Scientist: The design is a 93-residue minibinder against a DUF86 domain-containing protein from Bacillales.

Target: MQRNPKVFLEDILSAANKIQKYTKNMGYEAFLDNELVCDAVIKNILVIGEATKNIPEQIRQANPHIEWRKMSGMRDDDSWLFFY

Starting binder: DEDPDELIEKIDETLKDWAEKMMEEMKEALEEIKEELKESKDDSESKEVILKAIEALKKILADILKDGLSASELFVIVTEFLIIMIKLYRIIQ

The predicted pose of the binder on its target:
Amino acid sequence: MQRNPKVFLEDILSAANKIQKYTKNMGYEAFLDNELVCDAVIKNILVIGEATKNIPEQIRQANPHIEWRKMSGMRDDDSWLFFY
Amino acid sequence: DEDPDELIEKIDETLKDWAEKMMEEMKEALEEIKEELKESKDDSESKEVILKAIEALKKILADILKDGLSASELFVIVTEFLIIMIKLYRIIQ
């Protein structure tokens, strides 16, 4: 295989950690008022969706408790594109 | 350098922790937005429609927490609600 799935799992984890960091100790009104932070969180959600598409089927089947299809579809859903 | 199984466990924990905390914060924010709107001197029917929408969102969030969803399911739903909350907040401003 050309690609190591570990890299994509690391991308998912890194993006998730960034989302936690950007929303930590921030009041919800302050978050909503900060377009830059809102956009950064949304961008990292999309990074998770894109990286999820690269997770091999072997790993997906070994981990059925994760909703791989739904996570990868966060960018491909037409209603998502309308909202963003 | 962690193996894939350890990375998956960390991903699961991180998504769950964030999604659960964000759900609680969204519930609190919806209540605060509702109280601010009620204190507004705007008596339009738009205010009443927005207040009803806020109550519907609060009910949906409460029902989601009762269902025992997996971490990834909760994360996906919470991100969809986050976008709705951002759009709602910008309309009210």

How does it sit?

Colleague: Binder helices 1 and 3 lie against a mostly helical, largely hydrophobic target surface. Every structure and binding effect here is a computed prediction, not a measurement.

Scientist: Binder Glu25 grazes target Tyr28. With aspartate in place of Glu25, would binding get stronger?

Colleague: No, predicted binding stays about the same. The shorter acid settles against Tyr28 without evident benefit, so the starting design remains the current lead.

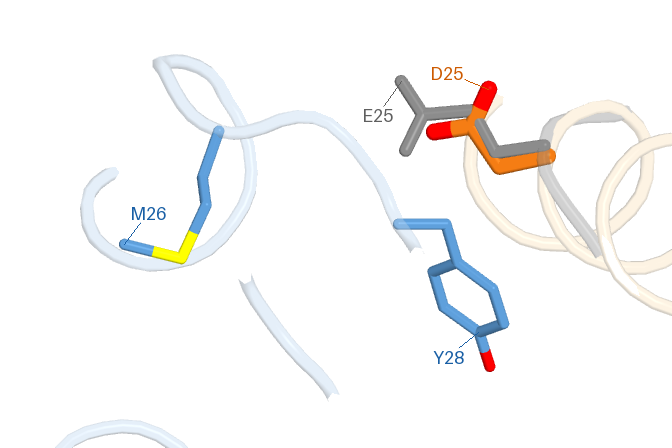
Aspartate (orange) in place of Glu25 (gray), with target Met26 and Tyr28 in blue. Only one of the repeated predictions is pictured each time, with dashes for its possible hydrogen bonds; the discussion ignores those that don't recur across predictions.

Scientist: Binder Tyr89 touches target Leu32 and hydrogen-bonds to Asp33. Leucine in place of Tyr89: keep or toss?

Colleague: Toss; predicted binding worsens. Leucine retains Leu32 but cannot hydrogen-bond to Asp33, which may explain the loss.

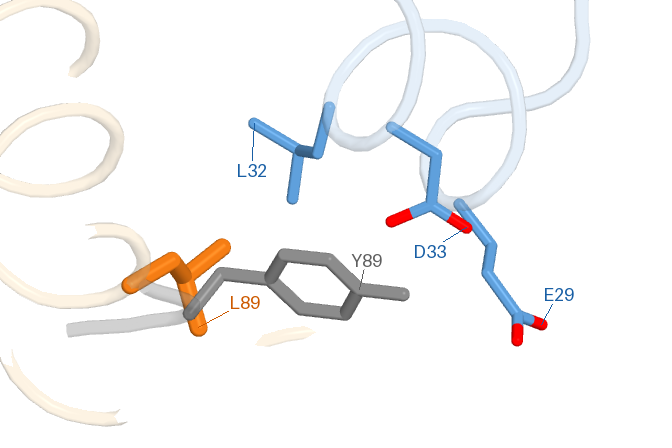
Leucine in place of Tyr89, with target Glu29, Leu32 and Asp33.

Scientist: Binder Thr79 rests on target Ile45. Is leucine in place of Thr79 enhancing, neutral or detrimental?

Colleague: Strongly detrimental, by prediction. Leucine adds target Met74, while binder Phe75 loses it. The larger side chain probably crowds its neighbor.

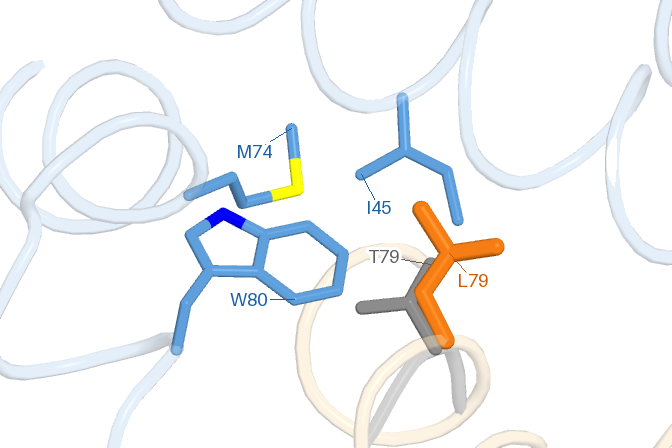
Leucine in place of Thr79, with target Ile45, Met74 and Trp80.

Scientist: Binder Arg90 skims target Glu35 and Cys38. Would lysine in place of Arg90 strengthen binding?

Colleague: No, expect little change. Lysine keeps the charge and still brushes Glu35. The current lead stands.

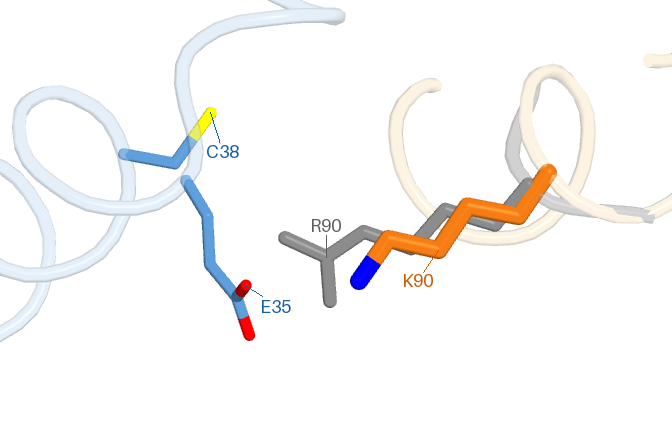
Lysine in place of Arg90, with target Glu35 and Cys38.

Scientist: Binder Glu73 lies against another acid, target Glu67. Proline in place of Glu73: keep or toss?

Colleague: Toss; modelled binding weakens. Proline still touches Glu67 and removes the like charge, but its rigid ring may suit this part of helix 3 poorly.

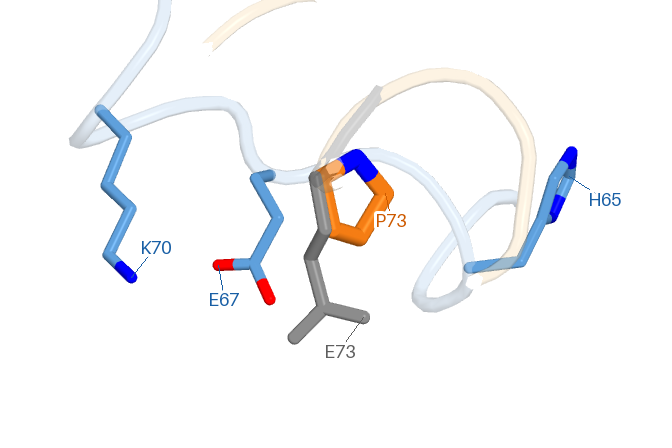
Proline in place of Glu73, with target His65, Glu67 and Lys70.

Scientist: Binder Ile11 nestles among target Leu9, Ile12 and Leu13. How would you classify methionine in place of Ile11?

Colleague: Detrimental to predicted affinity. Methionine keeps Ile12 but trades both leucines for target Ile66 and Trp68. Branched isoleucine seems to fit better than a flexible chain.

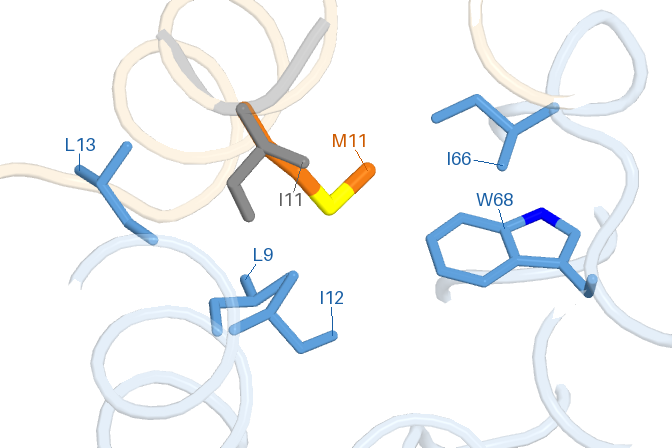
Methionine in place of Ile11, with target Leu9, Ile12, Leu13, Ile66 and Trp68.

Scientist: Binder Thr14 meets target Ala16. With valine in place of Thr14, would binding tighten?

Colleague: No, computed binding holds roughly level. Valine adds target Asn17, but is perhaps too similar in shape to matter. Threonine stays.

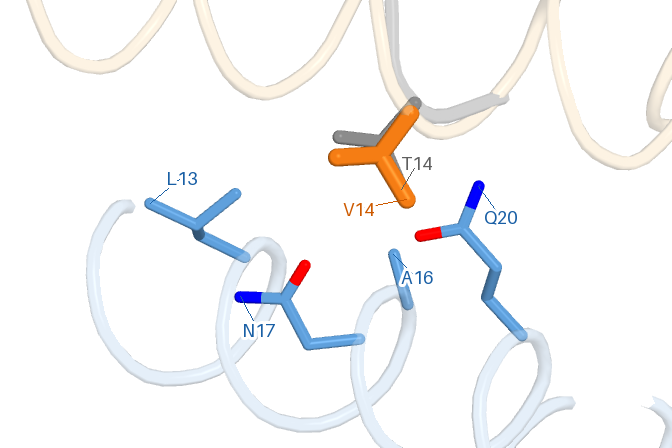
Valine in place of Thr14, with target Leu13, Ala16, Asn17 and Gln20.

Scientist: Binder Leu7 contacts target Lys6, Leu9 and Glu10. Phenylalanine in place of Leu7: keep or toss?

Colleague: Toss; predicted binding declines. The ring keeps those partners and adds target Leu13, so the contacts don't explain the decline.

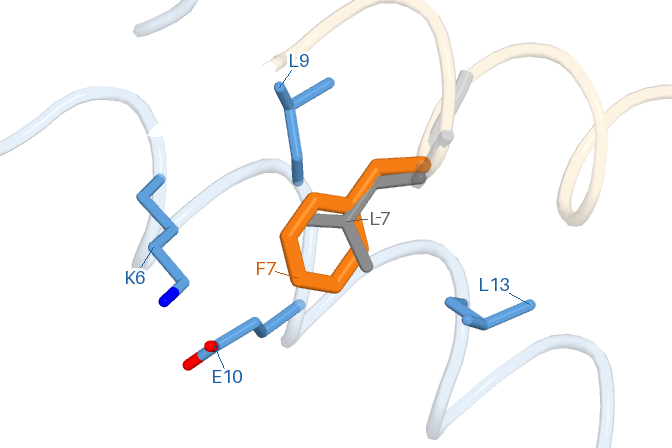
Phenylalanine in place of Leu7, with target Lys6, Leu9, Glu10 and Leu13.

Scientist: Binder Glu36 sits near the like charge of target Glu29. Is alanine in place of Glu36 enhancing, neutral or detrimental?

Colleague: Neutral in the prediction, so it isn't adopted. Alanine makes no lasting target contact, and any repulsion it relieves is probably minor.

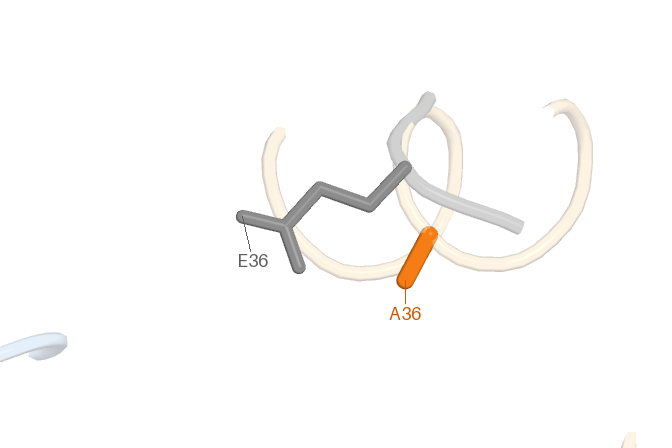
Alanine in place of Glu36, with the old binder overlaid on the new pose and no target residue near enough to draw.

Scientist: Binder Ile83 leans on target Trp80 and Phe83. Would proline in place of Ile83 strengthen binding?

Colleague: No, predicted binding is about the same, although proline often disrupts helices. Both aromatic contacts survive, which may explain the tolerance. Binder Tyr89 also loses its hydrogen bond to target Asp33, suggesting that bond isn't indispensable. Isoleucine stays.

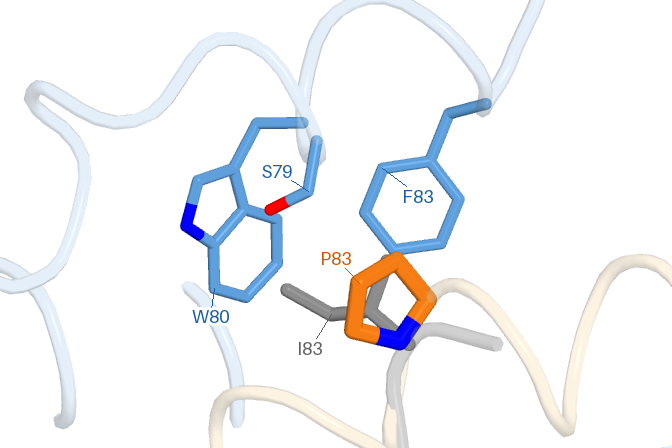
Proline in place of Ile83, with target Ser79, Trp80 and Phe83.

Scientist: Back to binder Leu7, against target Lys6, Leu9 and Glu10. Tryptophan in place of Leu7: keep or toss?

Colleague: Toss; computed binding worsens. Like phenylalanine, it adds target Leu13. Together, these mutants suggest that aromatic bulk fits poorly here despite touching more.

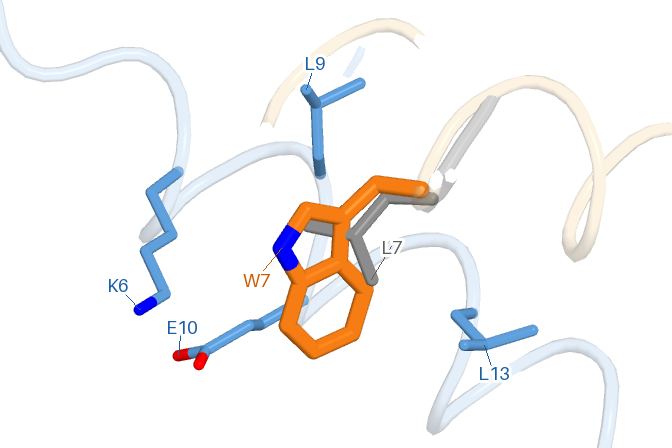
Tryptophan in place of Leu7, with target Lys6, Leu9, Glu10 and Leu13.

Scientist: Binder Glu25 only just reaches target Tyr28. How would you classify arginine in place of Glu25?

Colleague: Neutral for predicted affinity. Arginine hydrogen-bonds to the backbone of target Thr23, but competition from water may leave little net gain. The current lead is unchanged.

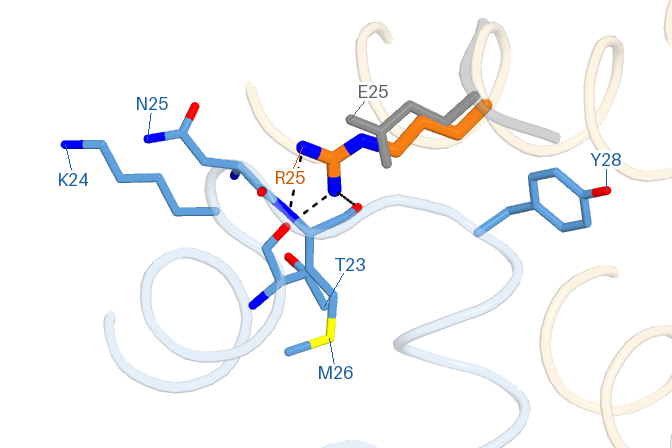
Arginine in place of Glu25, with target Thr23, Lys24, Asn25, Met26 and Tyr28.

Scientist: Ser70, in a binder loop, brushes target His65 and Glu67. Would asparagine in place of Ser70 make binding stronger?

Colleague: No, modelled binding hardly moves. Asparagine hydrogen-bonds to the His65 backbone, perhaps merely replacing water. Serine stays.

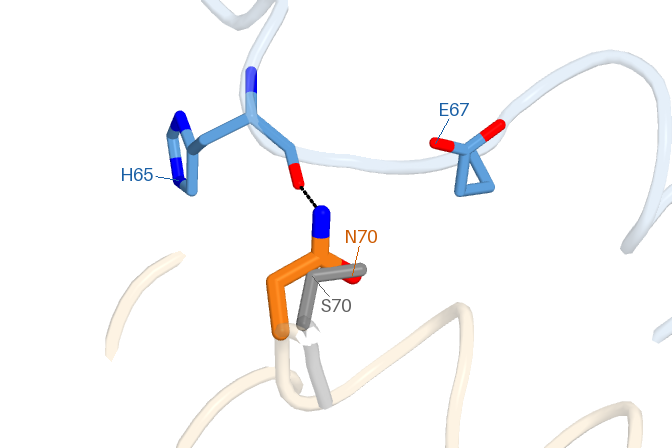
Asparagine in place of Ser70, with target His65 and Glu67.

Scientist: Binder Glu36 again, near target Glu29. Threonine in place of Glu36: keep or toss?

Colleague: Either; predicted binding is essentially unaffected, and the current lead stands. Like alanine, threonine finds no steady partner, suggesting this position contributes little.

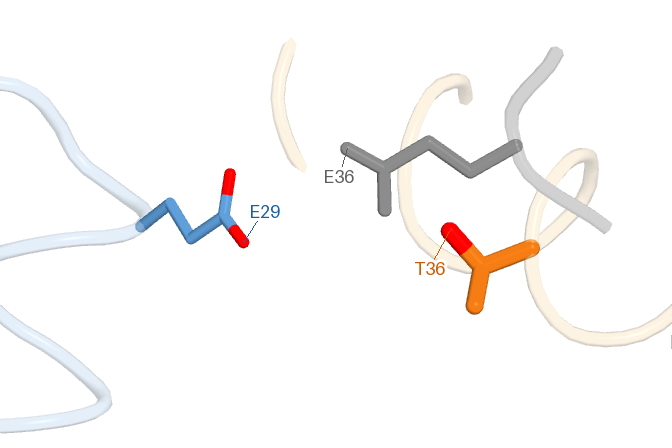
Threonine in place of Glu36, with target Glu29.

Scientist: Binder Tyr89 lies against target Leu32 and Asp33, hydrogen-bonding to the latter. Is histidine in place of Tyr89 enhancing, neutral or detrimental?

Colleague: Enhancing, by prediction, and this mutant becomes the current lead. Histidine keeps Leu32 and, unlike leucine, the hydrogen bond. A compact polar ring may suit this mixed hydrophobic and acidic patch. Binder Glu36 also no longer sits near target Glu29, though removing that charge alone doesn't help.

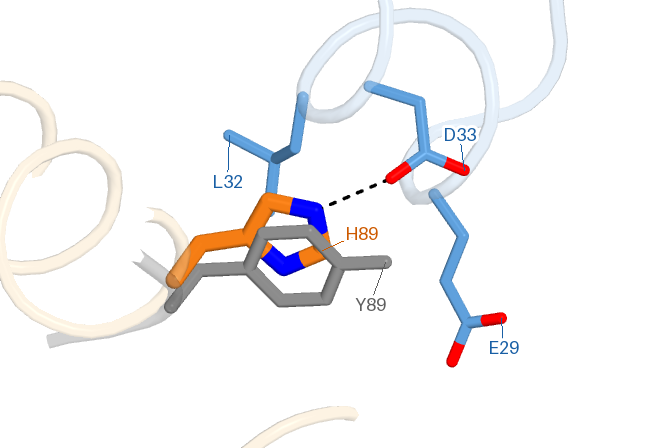
Histidine in place of Tyr89, with target Glu29, Leu32 and Asp33.

Scientist: In the binder now carrying His89, Pro4 grazes target Leu9. Would aspartate in place of Pro4 strengthen binding?

Colleague: No, expected binding is much the same. Aspartate makes fuller contact with Leu9, but an acid probably gains little from a hydrophobic partner. Proline stays.

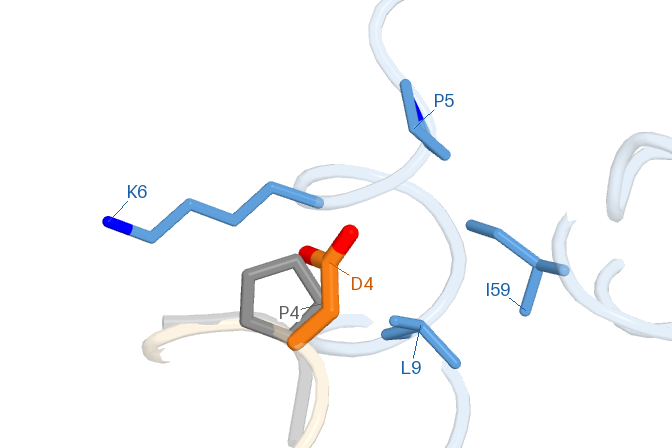
Aspartate in place of Pro4, with target Pro5, Lys6, Leu9 and Ile59.

Scientist: Binder Thr14 still meets target Ala16. Valine in place of Thr14, on this background: keep or toss?

Colleague: Either; computed binding again barely changes. Valine reaches target Asn17 and Gln20 too, but these polar partners may offer it little. Threonine remains.

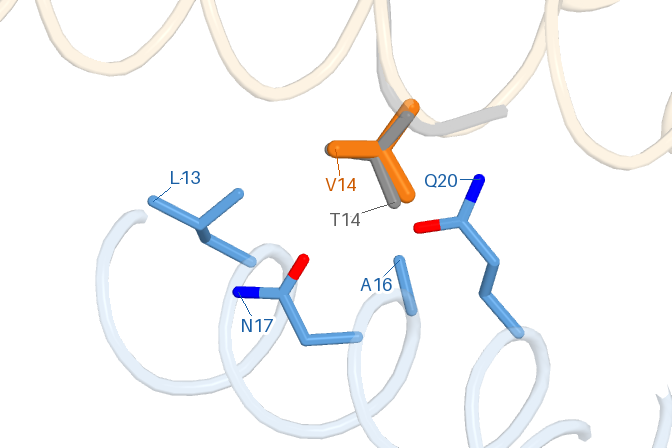
Valine in place of Thr14, with target Leu13, Ala16, Asn17 and Gln20.

Scientist: Binder Leu15 presses against target Met71. How would you classify arginine in place of Leu15?

Colleague: Severely detrimental to predicted affinity. Arginine still touches Met71, but likely buries a charge in hydrophobic surroundings with no acid to balance it.

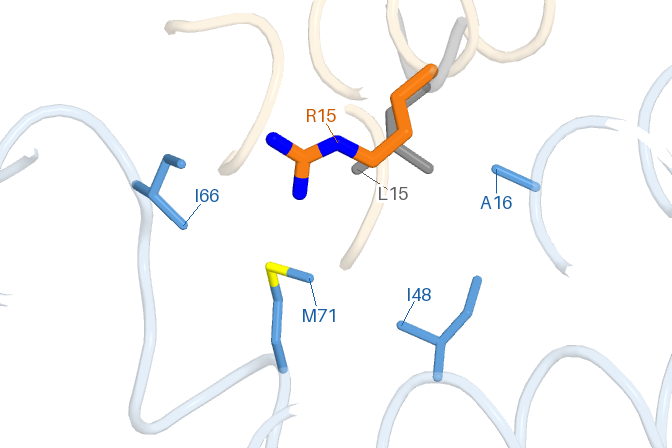
Arginine in place of Leu15, with target Ala16, Ile48, Ile66 and Met71.

Scientist: Binder Asp12 hydrogen-bonds to target His65 and touches Ile66. With phenylalanine in place of Asp12, would binding get stronger?

Colleague: Yes, it is predicted to, making this mutant the current lead. Phenylalanine gives up the hydrogen bond and covers target Ile66 and Met71, which probably prefer a nonpolar ring to an acid. Nearby, binder Leu15 shifts from target Met71 to Ala16, and binder Phe75 gains target Ile45 and Met71.

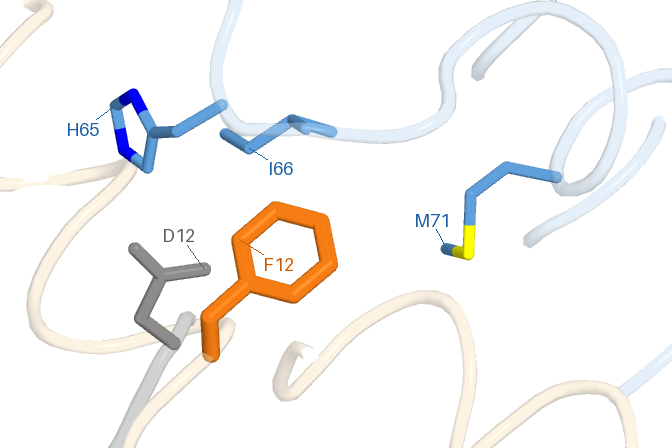
Phenylalanine in place of Asp12, with target His65, Ile66 and Met71.

Scientist: Which design is best overall?

Colleague: The one with two mutations, histidine in place of Tyr89 and phenylalanine in place of Asp12. It is predicted to bind better than the start, and its interface is modelled with confidence.

Final binder: DEDPDELIEKIFETLKDWAEKMMEEMKEALEEIKEELKESKDDSESKEVILKAIEALKKILADILKDGLSASELFVIVTEFLIIMIKLHRIIQ

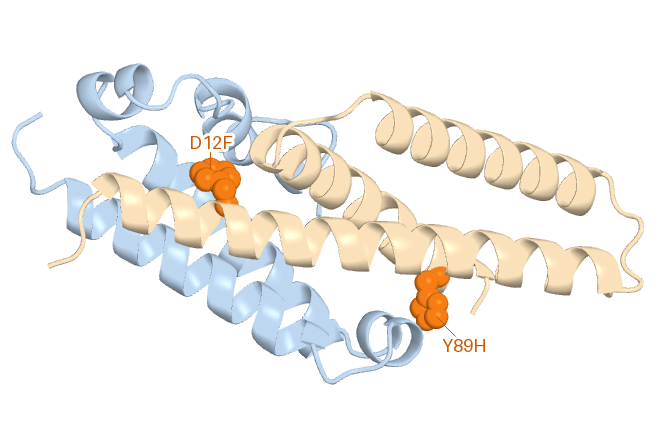
The final complex, with the target pale blue, the binder pale orange, and binder Phe12 and His89 as orange spheres.

Scientist: What does this target want from a binder?

Colleague: The predictions favor a closely fitted hydrophobic face. On binder helix 1, that means branched aliphatic Leu7 and Ile11 around target Leu9, aromatic Phe12 over target Ile66 and Met71, and nonpolar Leu15. On helix 3, they favor small Thr79 against target Ile45, and a polar ring, His89, at target Leu32 and Asp33.

Binder Trp18, Met22 and Met26 extend the interface along target Ile19 to Phe31, while binder Phe75 and Val76 cover target Met71 and Met74, though no mutant tests their preferences.

They argue against aromatics at binder position 7, methionine at 11, proline at 73, leucine at 89, and above all arginine at 15 or leucine at 79. Extra backbone hydrogen bonds from positions 25 and 70, or removing the charge at 36, bring no clear predicted gain. Matching each patch's size and polarity appears to matter more than adding contacts.